Student: The target is a polyketide cyclase/dehydrase from Halorhodospira, possibly just one domain of it: MGSTLSPGTGATQGRRCGLIDHGGTVQRPALEVGLDTSAAPQRLWEVLIDTHQWPVWGPSVREVVSADRYIGAGSTGWVVVIGVGVRVGFRITAFEPGRRWCWSVARLPATGHRVDPLPGGGGRVVFELPRWAFAYTPVCRAACRRIVRMAQEE

The starting binder is an 81-residue minibinder: MSEEDVDLKELEKYPKIYERILSNPGYVEEIKKELRKWLKEDGDDDEEEAEELVESVLEFYRSKLYYRRKILEKYLKLLKR

Predicted structure:
Amino acid sequence: MGSTLSPGTGATQGRRCGLIDHGGTVQRPALEVGLDTSAAPQRLWEVLIDTHQWPVWGPSVREVVSADRYIGAGSTGWVVVIGVGVRVGFRITAFEPGRRWCWSVARLPATGHRVDPLPGGGGRVVFELPRWAFAYTPVCRAACRRIVRMAQEE
Amino acid sequence: MSEEDVDLKELEKYPKIYERILSNPGYVEEIKKELRKWLKEDGDDDEEEAEELVESVLEFYRSKLYYRRKILEKYLKLLKR
């Protein structure tokens, strides 16, 4: 199981994303799921870094417990997993203000999250996944849709 | 990872969470219920999408178990040297 390889995802075919390698695991190359919007890149970013919003756009996250409402480099905490309600630790493993952050969940490198500005003032939200997590792309796609909707609302 | 600081106890701790979920139909049903609620809050009432998300989450958990097992096997081989 889990040996099924990369599909031709219909989301944004990111190049580069490069390695989401924050635990010494070498990843080649990462998968990307993205969505464009006319919403400002800063608004996308605000939605991504606000832990109070994670359960709203992240369908597998029921609750977040963290001392940092807005994450930064090295932020830590717990996410409560849907279904059984067990707390799982997280750590922000890369943080590029206004642009990108990555995390580990349950001590395993997890998704990356990026905002790309677009010509003309809009932005693109992108989830970066390691190859072994290919099956998670539908969740990331749904999250992108929700994030874009949230960034467009007041 | 790759550093000597890999904590083998941590590598074993978290798989039990996913094994517990995957082996219990009641937890699987709760995941389905929560994902459907989440989709409805977004204005989405598509049953096919709900099923896709459920399968996505479950297969993701299966992939985590597989990947962690491979990592553990690799480290155990190194320790035998």

Where do they meet?

Tutor: Binder helix 1 lies along target Val84, Val86 and Val88. Helix 2 crosses target Pro59 and Ile82 and brings acidic side chains to target Arg62, Arg146 and Arg149. Helix 3 runs past target Pro138, Trp132 and Leu108. All structures and binding effects here are model predictions, and experiments might disagree.

Student: Take L53K/S56T/F60M/R68A. Leu53 touches target Pro138, Val139 and Ala142, Phe60 covers target Trp132, Ala133 and Tyr136, and Ser56 and Arg68 hydrogen-bond to the target backbone. Does this improve binding, or is it a liability?

Tutor: It's a large predicted liability. The binder shifts, both hydrogen bonds go, and Lys53 keeps only target Pro138. Charge on a nonpolar patch may hurt, but no single mutation can be blamed.

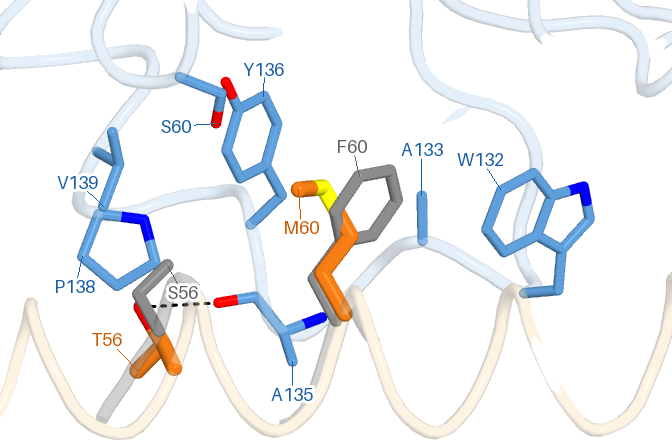
F60M and S56T near target Trp132, Ala135, Tyr136 and Pro138, with old side chains gray, new ones orange and target residues blue. Only one of the repeated predictions is pictured each time, with dashes for its possible hydrogen bonds; some don't hold up in repeat predictions, and the text doesn't count them.

Student: Arg68 touches target Ala106 and Leu108, hydrogen-bonding to the Ala106 backbone. Does binding rise after R68H alone?

Tutor: Yes, predicted binding rises. His68 stays against target Ala106, and binder Glu41 gains a salt bridge to target Arg146. Removing positive charge near target Arg107 may help, though the contacts don't settle it. This becomes the parent sequence.

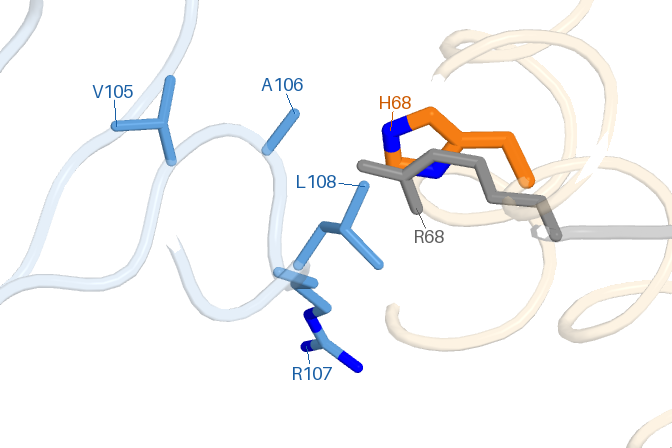
R68H beside target Ala106, Arg107 and Leu108.

Student: Leu35, in helix 2, rests against target Pro59 and Ile82. Is the binder improved by L35M?

Tutor: It appears not; predicted binding barely changes. Met35 loses target Ile82 but keeps Pro59, so another sizeable nonpolar chain seems adequate. Leucine stays.

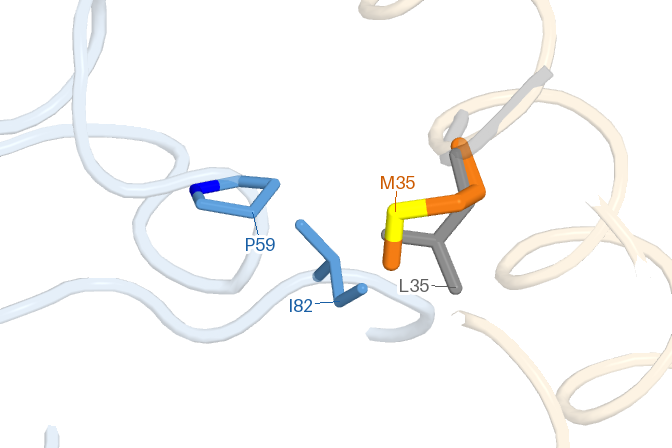
L35M beside target Pro59 and Ile82.

Student: Glu30 lies against target Gly83. Is E30K a help or a liability?

Tutor: Neither; it's predicted to be neutral and isn't kept. Lys30 touches the same glycine, suggesting that this contact doesn't depend on charge.

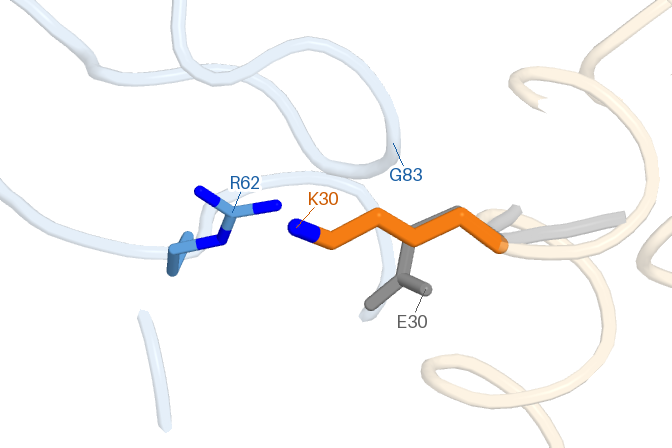
E30K near target Arg62 and Gly83.

Student: Consider I21K/W38Y/E52K/Y67F. Ile21 touches target Val84, Glu52 target Pro138, and Tyr67 target Leu108 and Trp132. Trp38 sits among target Trp57, Pro59, Ala142 and Arg146, hydrogen-bonding to the target's Val56 backbone. Does binding rise?

Tutor: No, it falls sharply in the prediction. Tyr38 bonds to the target's Trp57 backbone instead, Lys52 loses contact, and Phe67 loses target Leu108. Lys21 brings charge against target Val84, and both lysines approach an arginine-rich target. Those are plausible costs, but none is isolated.

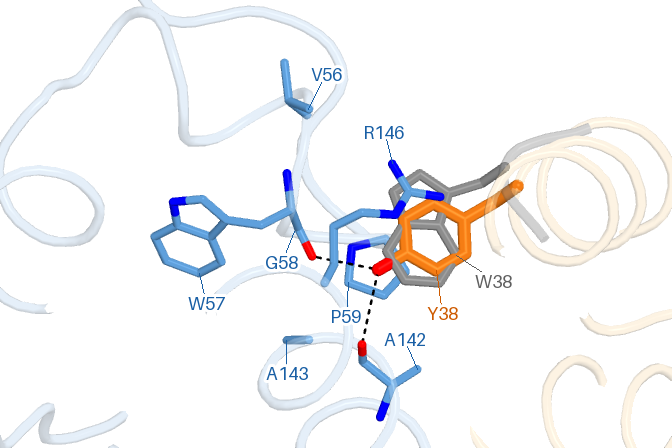
W38Y among target Val56, Trp57, Pro59, Ala142 and Arg146.

Student: Back to Leu35, against target Pro59 and Ile82. Does L35K improve the binder?

Tutor: It appears not; modelled binding worsens. Lys35 hydrogen-bonds to the target's Pro59 backbone, but the nonpolar contacts go, as does the salt bridge from binder Glu34 to target Arg62. The new bond probably can't repay placing a charge in a greasy spot.

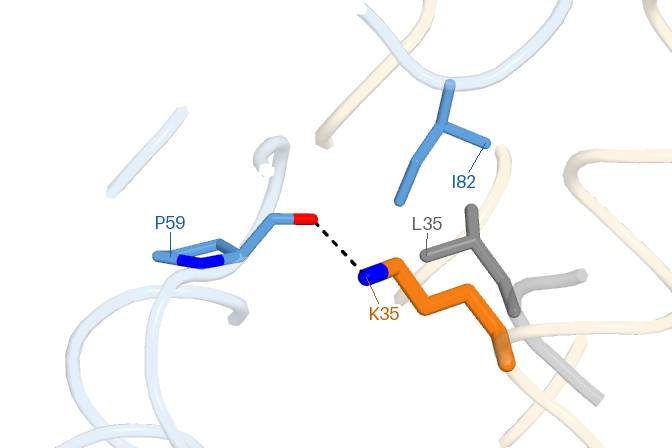
L35K beside target Pro59 and Ile82.

Student: In W38Q/E52W/V57M/Y67I, Trp38, Glu52 and Tyr67 start with the contacts I described, while binder Val57 only grazes target Val139. Improvement or liability?

Tutor: Neither; it's computed to be neutral, so the parent sequence stands. Gln38 hydrogen-bonds to target Pro59 and Arg146, Met57 reaches target Ser60, Ile82 and Val139, and Trp52 and Ile67 keep their predecessors' partners. The extra packing may offset the lost ring at 38.

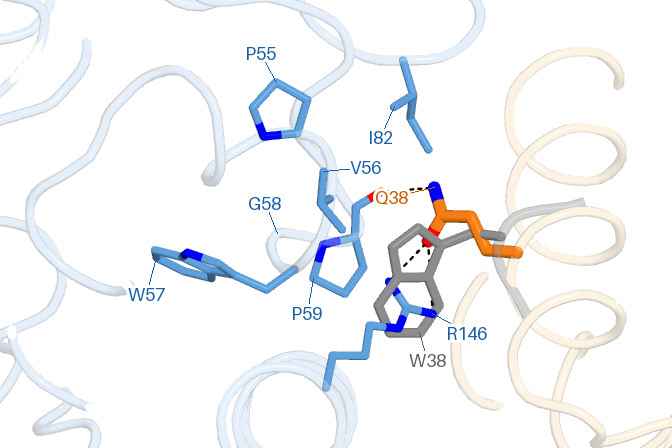
W38Q near target Val56, Trp57, Pro59 and Arg146.

Student: Lys40, in helix 2, has no lasting target contact. Does binding rise after K40Q?

Tutor: No, the prediction stays flat. Gln40 also stays clear of the target, which likely explains it. Lysine remains.

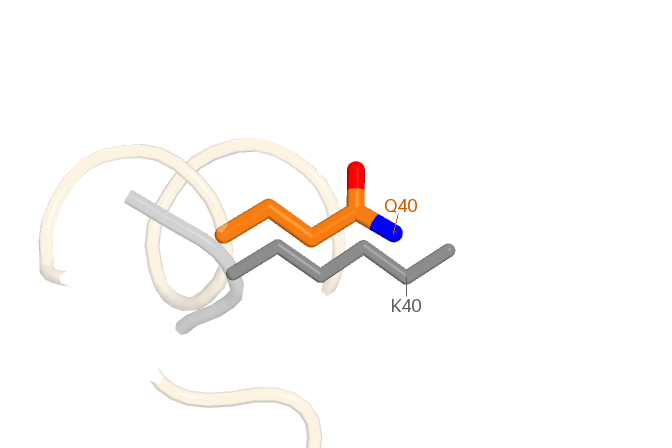
K40Q, with no target residue close enough to draw.

Student: Is the binder improved by L35T, again replacing the leucine against target Pro59 and Ile82?

Tutor: It appears not; predicted binding worsens greatly. Thr35 holds neither residue, and binder Ile31 and Glu34 lose contacts with the target's Ile82–Gly83 loop. Threonine is probably too short, and its branching suits a helix less well.

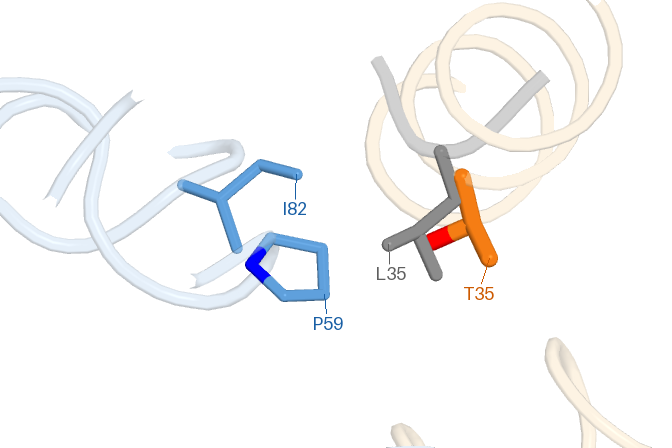
L35T near target Pro59 and Ile82.

Student: Ser63, in helix 3, touches target Trp132. Does S63T help or hurt?

Tutor: Neither; it's neutral in the model and isn't kept. Thr63 meets the same ring, and its extra methyl apparently adds little.

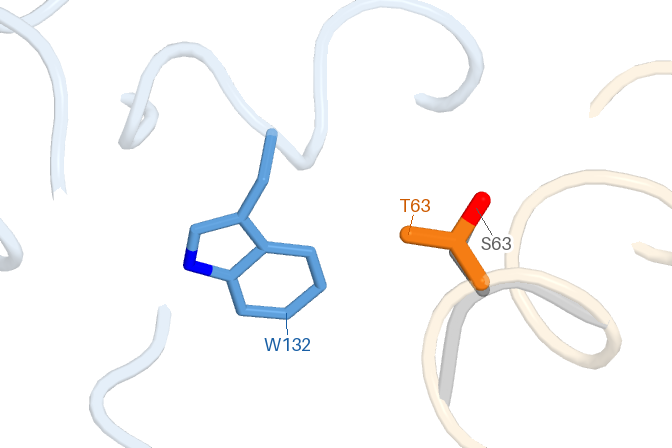
S63T beside target Trp132.

Student: Ser56 touches target Pro138 and hydrogen-bonds to the target's Ala135 backbone. Does binding rise after S56F?

Tutor: No, predicted binding falls steeply. The mutant has no reliable placement, so its contacts can't be read. Phenylalanine lacks the hydroxyl and is probably too bulky where helix 3 passes so close to the target.

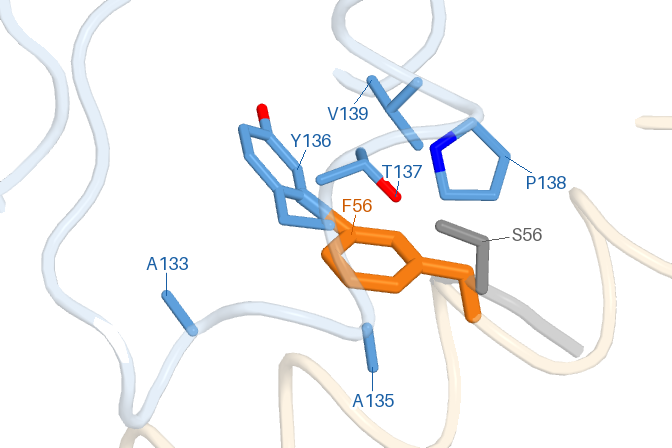
S56F near target Ala135, Tyr136, Pro138 and Val139.

Student: What about P15A/W38H/D42T/F60T? Pro15 makes no stable contact, Trp38 occupies its niche by target Pro59, Asp42 pairs with target Arg146 and Arg149, and Phe60 covers target Trp132, Ala133 and Tyr136. Is the binder improved?

Tutor: It appears not; computed binding worsens and the binder moves. His38 bonds to the backbone of target Pro55 and Val61, Thr60 keeps only target Tyr136, and Ala15 remains out of contact. Thr42 cannot form the salt bridges, a plausible but unisolated cost.

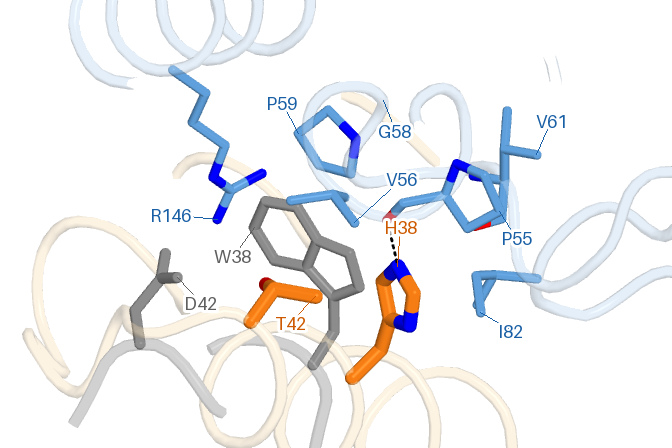
W38H and D42T near target Pro55, Pro59, Val61 and Arg146, with the old binder laid onto the new pose.

Student: Trp38 touches target Trp57, Pro59, Ala142 and Arg146. Is W38P alone an improvement or a liability?

Tutor: It's a severe predicted liability. Pro38 only brushes target Arg146, and binder Asp42 no longer nestles against that arginine. Proline probably leaves the niche empty and, lacking a backbone NH, disturbs helix 2.

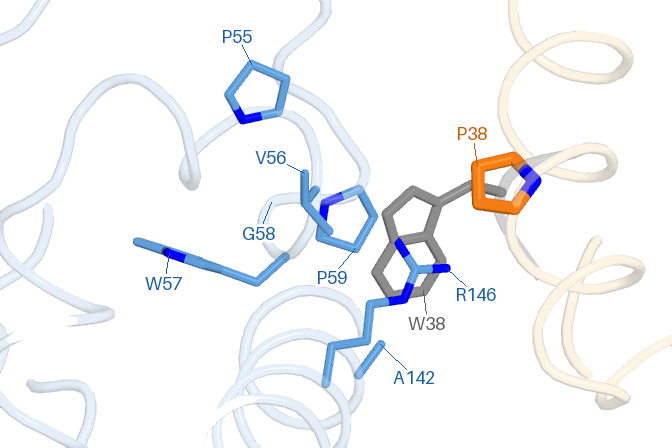
W38P near target Trp57, Pro59, Ala142 and Arg146.

Student: Consider W38Y/F60T/K64R/Y67Q. Trp38 sits in that niche, Phe60, Lys64 and Tyr67 all touch target Trp132, and Tyr67 also meets target Leu108. Does binding rise?

Tutor: Yes, it's predicted to rise, making this the parent sequence. Tyr38 fills the niche and hydrogen-bonds to the backbone of target Trp57 and Ala142. Arg64 bonds to the target's Val105 backbone and touches Leu108 and Trp132. Gln67 keeps both partners, while Thr60 keeps only target Tyr136. The added hydrogen bonds may explain the gain, but credit belongs to the set: W38Y and F60T each also appear in a mutant that fares worse.

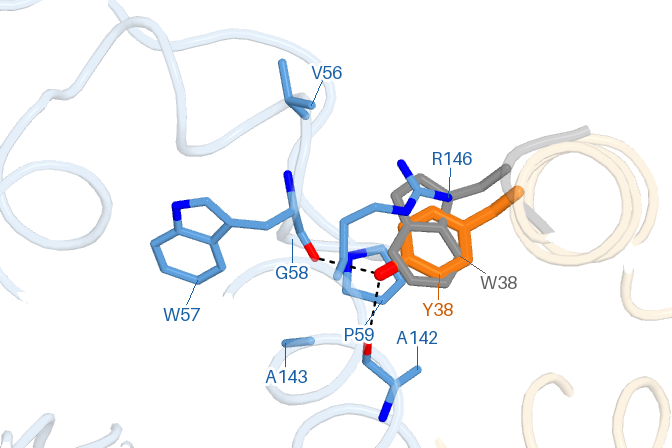
W38Y beside target Trp57, Pro59, Ala142 and Arg146.

Student: Leu35 still touches target Pro59 and Ile82. Is this parent sequence improved by L35M?

Tutor: It appears not; the prediction hardly moves. Met35 again keeps only target Pro59, seemingly a tolerable substitute, and leucine stays.

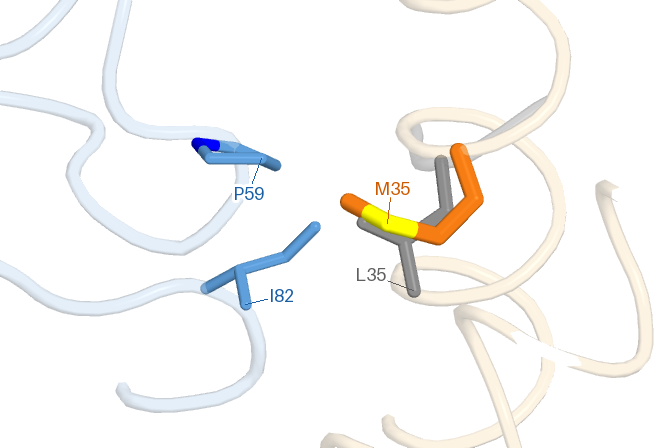
L35M near target Pro59 and Ile82.

Student: Take E10I/I21V/L35F/L53V. Glu10 touches target Arg107, Ile21 target Val84, Leu35 its usual pair, and Leu53 target Pro138 and Val139. Help or liability?

Tutor: It's a large predicted liability. Ile10 still meets target Arg107, but Val21 scarcely reaches target Val84 and Val53 loses target Val139. Phe35 spreads onto target Ser60 and Val139, while binder Tyr38 loses its bond to target Ala142. The valines may be too short or the ring too intrusive; this mutant can't separate those effects.

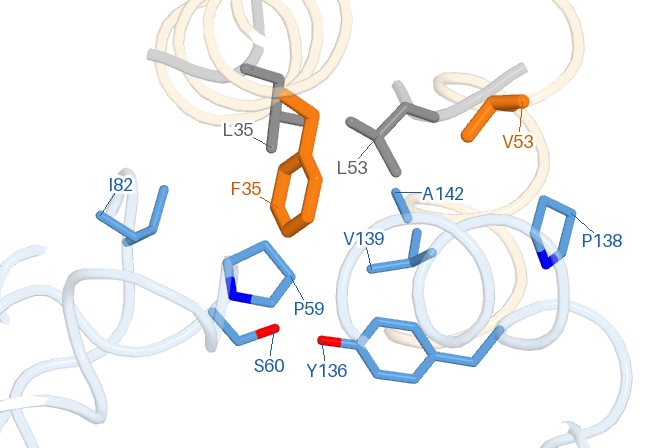
L35F and L53V near target Pro59, Ile82, Pro138 and Val139.

Student: Gly43 sits in a binder loop without persistent target contact. Does binding rise after G43M?

Tutor: No, modelled binding stays flat. Met43 finds no partner either, so it presumably has nothing to add, and it isn't kept.

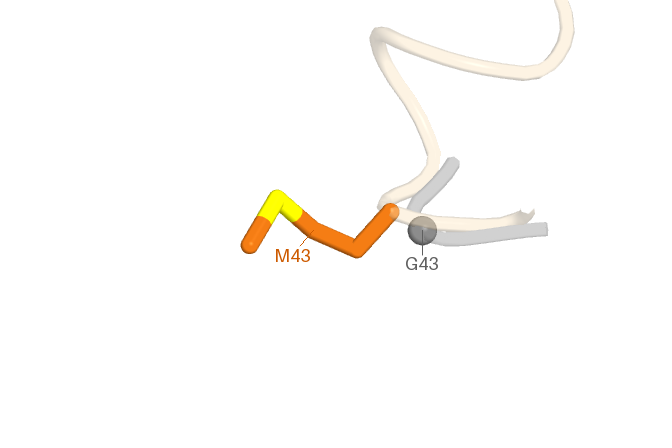
G43M, with no target residue near enough to show.

Student: In E10Q/E30P/S63H/I71V, the old residues touch target Arg107, Gly83, Trp132 and Leu108, respectively. Is the binder improved?

Tutor: It appears not; predicted binding worsens greatly. The binder shifts, and none of the new residues holds a contact. Proline within helix 2 is a reasonable suspect, since lysine is tolerated at 30, but the other mutations may contribute.

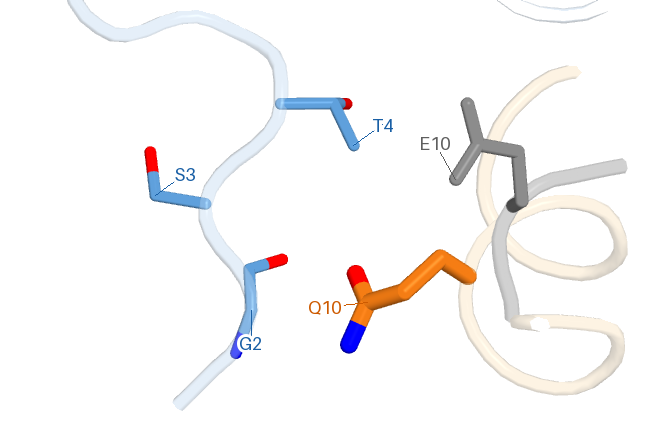
E10Q near target Gly2, Ser3 and Thr4, with the old binder laid onto the new pose.

Student: Which design comes out best?

Tutor: The one carrying W38Y/F60T/K64R/Y67Q/R68H, with a confidently modelled interface and better predicted binding than the start: MSEEDVDLKELEKYPKIYERILSNPGYVEEIKKELRKYLKEDGDDDEEEAEELVESVLETYRSRLYQHRKILEKYLKLLKR

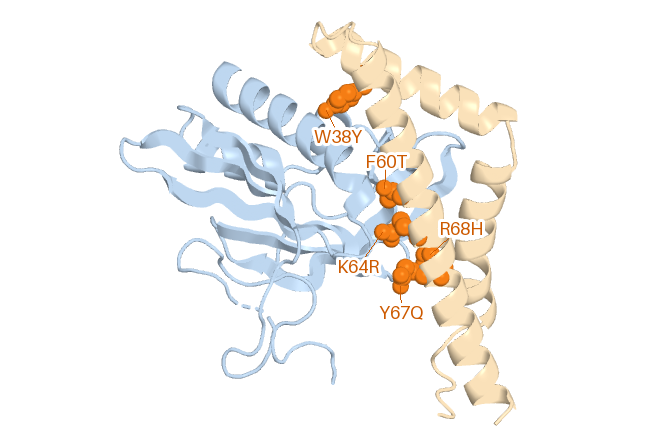
The final complex, with the target pale blue, the binder pale orange and side chains that differ from the start as orange spheres.

Student: So what does this target want from a binder?

Tutor: The predictions favor a sizeable nonpolar side chain at binder position 35, leucine or methionine, against target Pro59 and Ile82. At 38 they favor a residue that fills the niche and hydrogen-bonds to the target backbone, tyrosine in the best design. Position 56 seems to need something small, with serine bonding to target Ala135, and histidine beats arginine at 68.

With less certainty, they favor Arg64 reaching the target's Val105 backbone, nonpolar Ile21 and Leu53 against target Val84 and Val139, and acidic Glu34, Asp42 and Glu49 facing the target's arginines. Positions 30, 40, 43 and 63 each tolerate a substitution without gain. The predictions argue against lysine or threonine at 35, a bulky ring at 56, and proline within helix 2.